The target was a DUF5659 domain-containing protein from Methanospirillum, possibly represented by just one domain. Its binding site lay across several strands and adjoining loops, where methionines and other nonpolar side chains sat among lysines and aspartates.

Target sequence: MNILKRKRTSKCTSGALVHEYTLSEPVDMSFIGLLGSFGSVEKKVMGDLVMFTFQKDEWFTLKGMSDDPIFYTTCQKSDSKAAEEFIDNLLTTYNNQQQEDGSGV

Starting minibinder sequence: SMTLREAFIELFRFIESGDDDAERFQRYASAFNRAAESAPPDDPEARNMVVQVERMIEEFRERLRRQ

Computed backbone of the complex, before any changes:
């Protein structure tokens, strides 16, 4: 799972940053489960569709849908670097878990 | 034509992107309402989506009032 596109969708006059992430793969339940090890996850189940909200402390929010390659992040402008670093770590962790067959580099 | 699931996802994306255009909002909300009218009356999946859309619409309207 890789980031194909990241764009700011919030107005430049907004105090908070909202970014749209487009992923190489749809978000699955393993990804949503992994978020639960880094913070709190609220889920709303509507048949086979799961709407989820992730919160890390009080500075970072990530929202999306299961089976959808797009999610949205919200943080303060001062936290922008920390948010990018968290997403990179999250994707690295997810990718390592998907490649757990013990193969070397 | 757009399915109920597709209409829900498009409205969710509009709202969570931080967009505030009232005309685009009405188009997405109307598309969802039309799709929901075609759902079976007792479909629990459709009812759950309607509840979540009502919450998202109220949050969007509050956002506009603060402008």
């Amino acid at each position: 799972m890789n980031i194909l596109k990241r764009k700011r969708t919030s107005k430049c006059t907004s105090g908070a940053l909202v970014h749209e992430y487009t992923l190489s793969e749809p978000v699955d339940m393993s990804f949503i489960g992994l978020l639960g090890s880094f913070g709190s996850v609220e889920k709303k189940v509507m048949g086979d569709l799961v709407m989820f909200t992730f919160q890390k402390d009080e500075w970072f929010t990530l929202k999306g849908m299961s089976d959808d390659p797009i999610f949205y992040t919200t943080c303060q402008k001062s936290d922008s670097k920390a948010a990018e670093e968290f997403i990179d770590n999250l994707l690295t962790t997810y990718n390592n878990q998907q490649q757990e067959d013990g193969s070397g580099v | 034509s757009m399915t109920l699931r597709e209409a829900f996802i498009e409205l969710f994306r509009f709202i969570e992107s931080g967009d505030d255009d009232a005309e685009r909002f009405q188009r997405y909300a109307s598309a969802f309402n039309r799709a929901a009218e075609s759902a079976p009356p007792d479909d629990p999946e459709a009812r759950n989506m309607v509840v979540q859309v009502e919450r998202m619409i109220e949050e969007f309207r509050e956002r506009l009032r603060r402008q």

All structures and binding effects described here were computed, not measured. Swaps refer to binder residues, and each candidate was made from and compared with the reference, the best design up to that point.

At the start, binder helix 1 laid F8 and F12 against a patch around target M51 and M65, while its R5, R13 and E16 formed salt bridges. Helix 3 gathered around target M46.

The predicted effect of F12L, R13K, E45H and N48Y on binding was strongly detrimental. Binder F12 had rested on target M51, K63, G64 and M65, and R13 had paired with target D68. The other two positions had touched target M46. The candidate could not be placed reliably, so its new contacts were unknown and no single swap could be blamed.

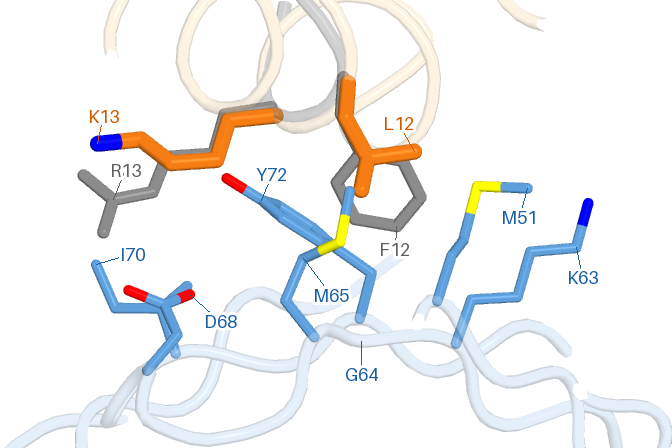
F12L and R13K, overlaid on the reference pose near target M51, M65, D68 and Y72, with old side chains gray, new ones orange and target residues blue. Only one of the repeated predictions is pictured each time, with dashes for its possible hydrogen bonds; the text follows the consensus of the predictions, so the two can differ.

Introducing F12Y and S17F gave much looser predicted binding. The first added a hydroxyl to a ring in largely nonpolar surroundings. The second put a bulky ring where binder S17 had lain against target T9 and Y72, with a backbone hydrogen bond to the former. A buried hydroxyl or crowding might have been responsible, but there was no dependable pose to check.

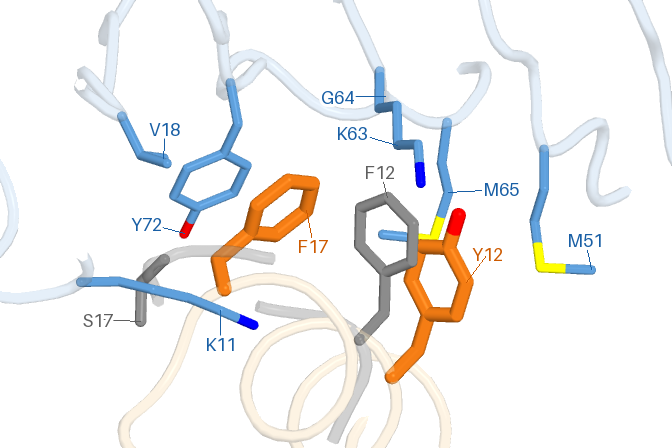
F12Y and S17F beside target K11, V18, M51, K63, M65 and Y72.

The candidate with E16I and D20L was flagged as probably far looser than the reference. Binder I16 still touched target K63 and Y72, but both swaps removed a salt bridge, to target K63 and K11 respectively. Binder F8 also left target M65 and F12 left K63 and G64, while binder Q52 gained a hydrogen bond to target K44. The poorer seating of the rings may have mattered more than the lost charges.

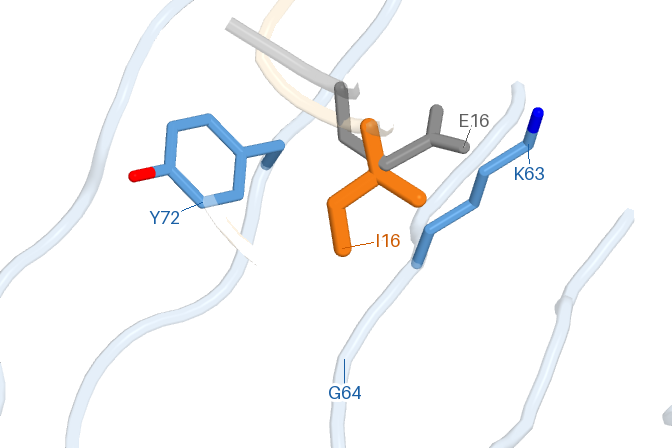
E16I beside target K63, G64 and Y72.

When D20L, E45M, N48Q and R63E were modeled, the complex was greatly destabilized. Binder D20 had paired with target K11, E45 and N48 had touched target M46, and binder R63 had made no lasting contact. No trustworthy pose emerged, and the old contacts alone did not explain so large a loss.

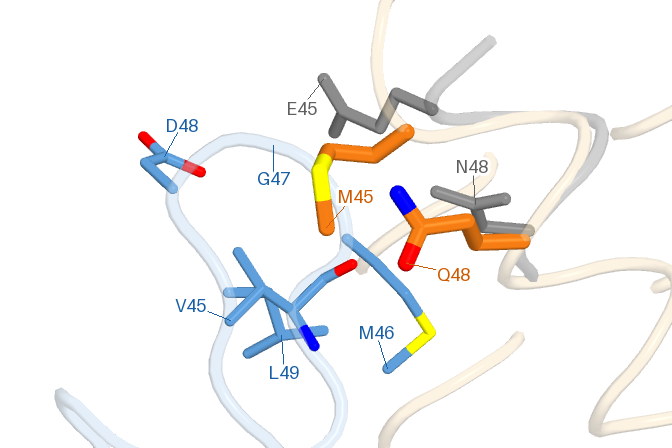
E45M and N48Q, overlaid on the reference pose near target M46, G47 and D48.

With F8I and R13I, the binder's predicted hold became much looser. Binder F8 had spanned target M46, L49, M51 and M65, a breadth that isoleucine could hardly match. Isoleucine also lacked the charge that had paired binder R13 with target D68. Either loss was a plausible cause, though the new pose was too uncertain to read.

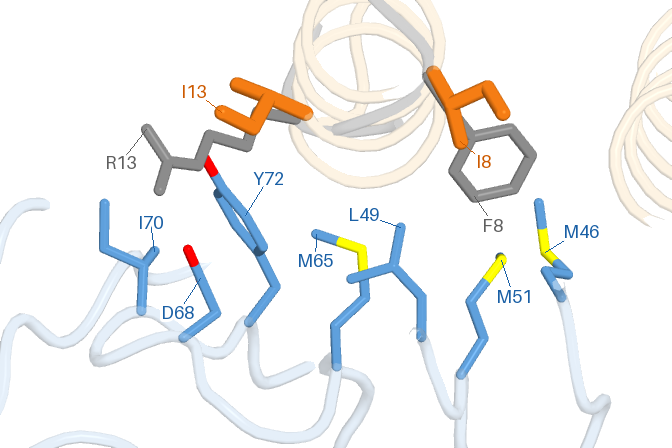
F8I and R13I among target M46, L49, M51, M65, D68 and Y72.

The computed effect of F8V, I9F, F12Q and N48L was severely detrimental. Both central rings were gone, one replaced by a small side chain and one by a polar amide. Binder I9, which had touched target L49, grew larger, and N48, beside target M46, became nonpolar. Stripping the rings from the methionine patch was a likely cause, but no reliable pose confirmed it.

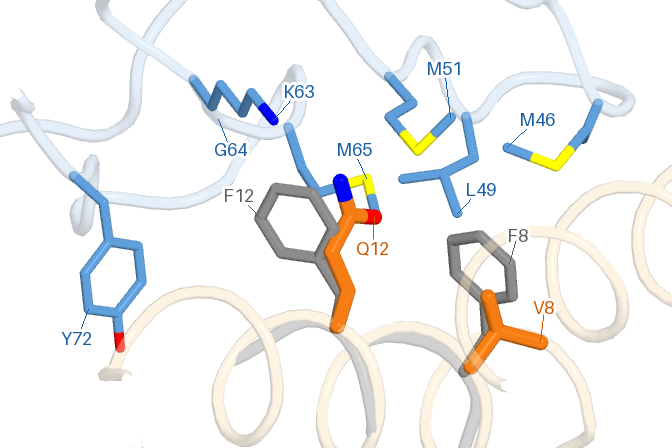
F12Q and F8V, overlaid on the reference pose near target M46, L49, M51 and M65.

Introducing R5E, F8Y, E16D and R55I led to far looser predicted binding. Binder R5 had bridged to target D48 and D67, which a glutamate would be expected to repel. The other swaps added a hydroxyl at the methionine patch, shortened the partner of target K63 and removed a positive charge near target K44. Without a credible pose, their contributions stayed unresolved.

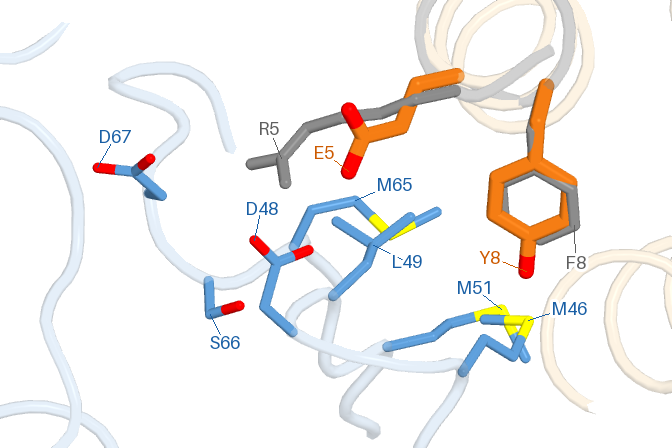
F8Y and R5E, overlaid on the reference pose near target D48, L49, M51, M65 and D67.

The pair F12W and E16D was flagged as probably much looser than the reference. Binder W12 kept target G64 and M65 but lost M51 and K63, and D16 touched target K63 without a salt bridge. On helix 3, E45 and N48 left target M46, and Q52 left target K44. The larger ring may have shifted the binder out of its seat.

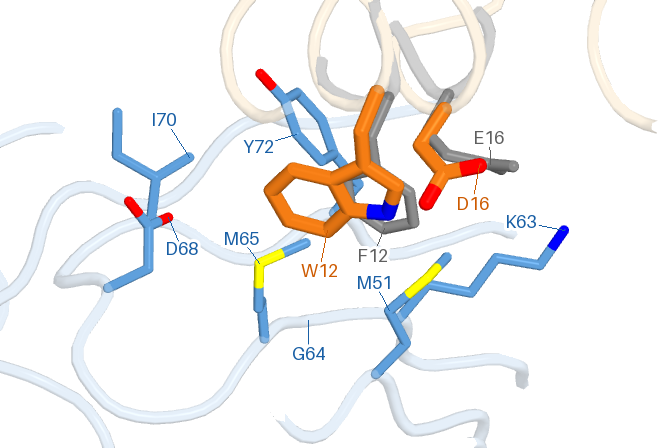
F12W and E16D beside target M51, K63, G64, M65 and Y72.

When E45Q and V53A were modeled, the complex was stabilized, and this candidate became the reference. Binder Q45 touched target G47 but, in this model, no longer M46, while binder R13 gained contact with target I70. Position 53 made no lasting target contact before or after. Removing a negative charge near target D48 may have helped, although the two swaps were not separated.

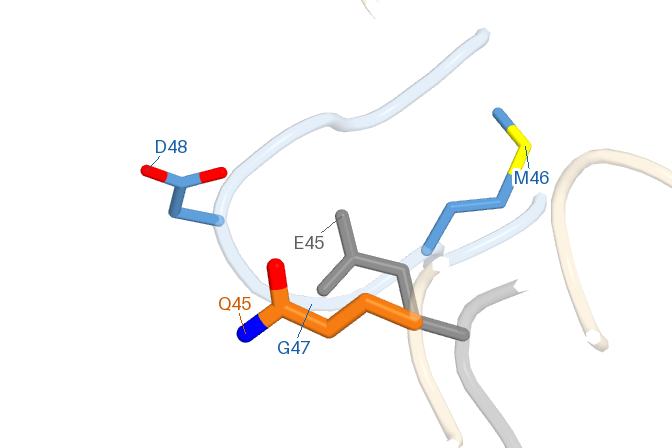
E45Q beside target M46, G47 and D48.

With E16V and Q52N, the predicted hold was neither tighter nor looser, and the reference stayed. Binder V16 lay against target K63 and Y72 without the salt bridge, and N52 kept the glutamine's contacts with target K44, M46 and M51. The charge at position 16 thus appeared dispensable, which made it a doubtful explanation for the earlier losses.

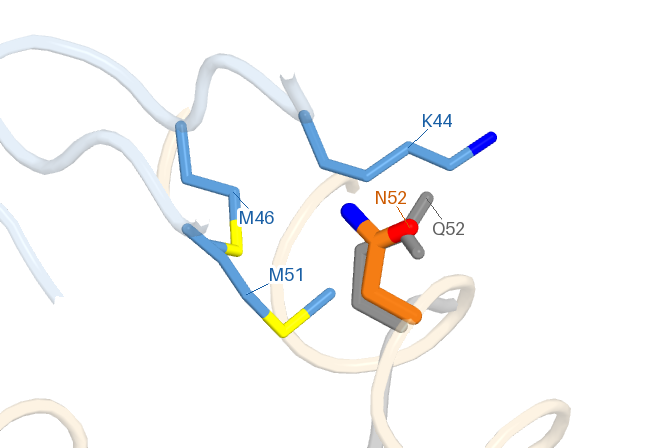
Q52N beside target K44, M46 and M51.

The predicted effect of I9T, E16A, N48Q and R55N was favorable, and all four were carried forward. Binder T9 settled against target M65, which the isoleucine had only grazed in the reference, and Q48 stayed on target M46. Binder A16 kept target Y72 but released K63, which paired with binder E59 instead. R55N removed a positive charge near target K44, while binder M49 lost contact with target L49. Reduced repulsion and the new pairing were plausible contributors, but no swap was isolated.

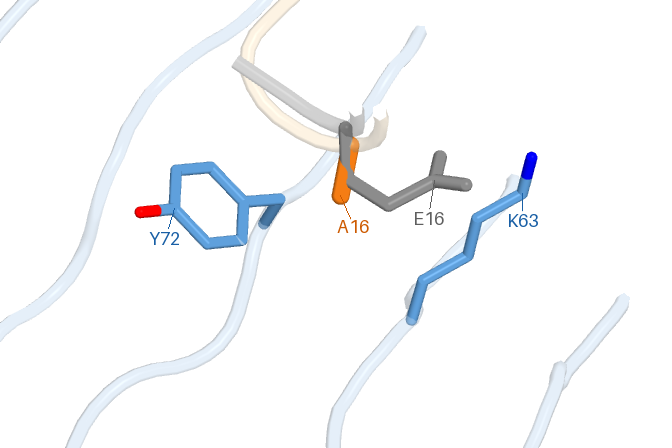
E16A beside target K63 and Y72.

Introducing R13Y, A16E, Q45M and E59D left predicted binding steady, so none was kept. Binder Y13 replaced the salt bridge to target D68 with a hydrogen bond and still covered target I70 and Y72. Binder E16 regained target K63 as D59 lost it, and F12 picked up target Y72. Binder M45 touched target M46 and G47 but lacked the hydrogen bonds that Q45 made in the reference, to the M46 backbone and to target D48. Gains and losses may have cancelled.

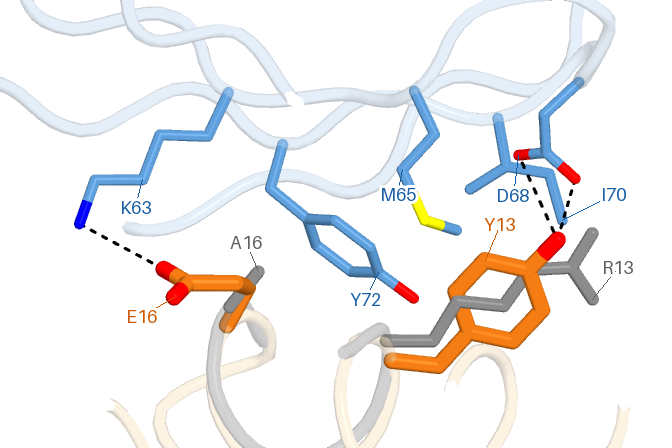
R13Y and A16E beside target K63, M65, D68, I70 and Y72.

The candidate with D20L and Q26E was flagged as probably indistinguishable from the reference, which was retained. Binder L20 gave up the salt bridge to target K11, and position 26 on helix 2 remained out of contact. The bridge from binder E59 to target K63 also disappeared. Both pairings seemed expendable here, perhaps because exposed charges gain little over being solvated by water.

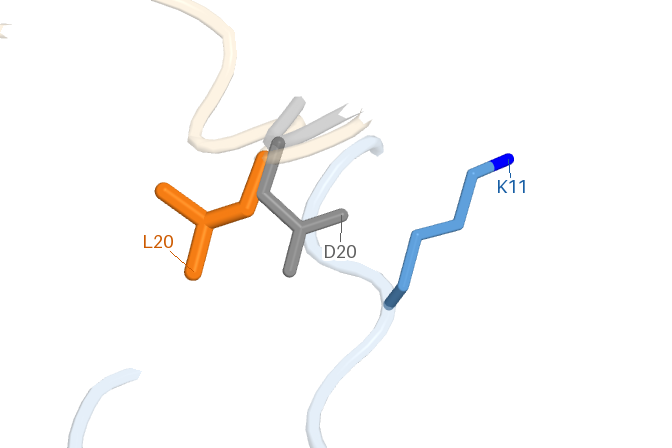
D20L beside target K11.

When F8Y, S17N, D20E and E59D were modeled, the complex was destabilized. Binder Y8 lost target L49, while N17 preserved the serine's contacts. Neither E20 nor D59 kept its salt bridge, binder R24 came near the like charge of target K11, and binder Q52 left target M51. Since losing both bridges had just been tolerated, the tyrosine hydroxyl or the new repulsion seemed a likelier cause.

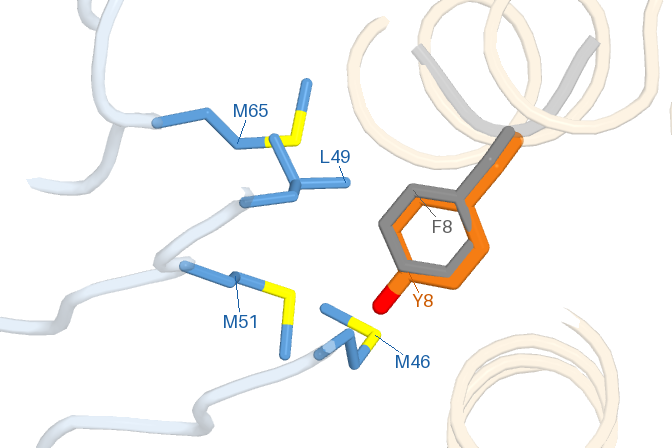
F8Y among target M46, L49, M51 and M65.

With T9I and Q48D, the predicted hold was essentially unchanged, and neither swap was adopted. Binder I9 lost the threonine's contact with target M65, binder D48 still lay against target M46, and binder D20 added packing against target K11. This suggested that the identities at positions 9 and 48 had not been the main source of the earlier gain.

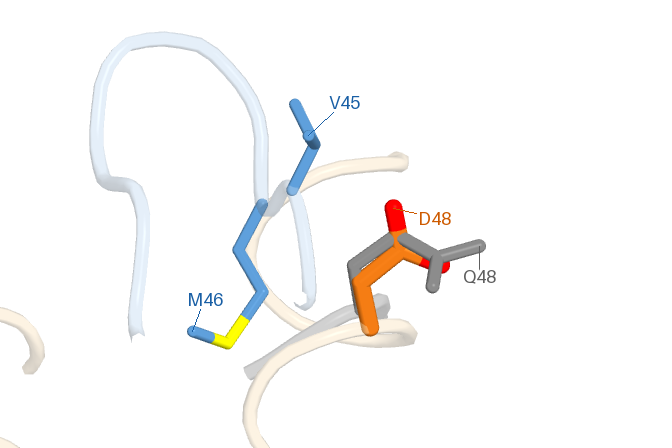
Q48D beside target V45 and M46.

The predicted effect of F8I and M49V was detrimental. Binder I8 retained only target L49, losing M46, M51 and M65, while binder V49 stayed on target M46. Binder A16 gained contact with target K63, but Q45 lost its hydrogen bonds and its packing on target M46. The smaller side chain at position 8 probably left the methionine patch underfilled, although M49V could have contributed.

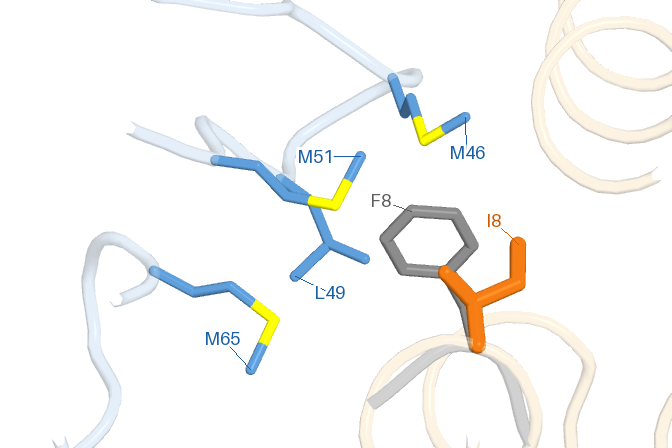
F8I among target M46, L49, M51 and M65.

The best design overall carried I9T, E16A, E45Q, N48Q, V53A and R55N. It was predicted to bind better than the start, with a confidently modeled interface.

Final sequence: SMTLREAFTELFRFIASGDDDAERFQRYASAFNRAAESAPPDDPQARQMVVQAENMIEEFRERLRRQ

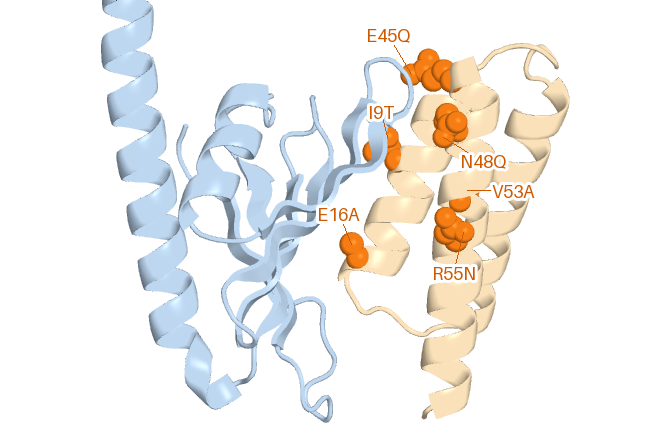
The whole final complex, with the target pale blue, the binder pale orange and side chains that differ from the start as orange spheres.

The predictions favored phenylalanine at binder positions 8 and 12, covering target M46, L49, M51, G64 and M65. Every candidate that made either ring smaller, larger or more polar fared worse, though always alongside other swaps. Around this core, the best design kept R5 against target D48 and D67, a small S17 by target T9, and R13 across target D68, I70 and Y72, where tyrosine also appeared workable.

On helix 3, the predictions favored uncharged side chains, with Q45, Q48, M49 and Q52 surrounding target M46 and N55 replacing the arginine near target K44. Positions 9, 16, 20 and 48 allowed some variety, and the individual salt bridges to target K11 and K63 looked optional. The changes to avoid, on this computed evidence, were replacing either phenylalanine and, less certainly, adding bulk at position 17 or setting like charges against the target's aspartates and lysines.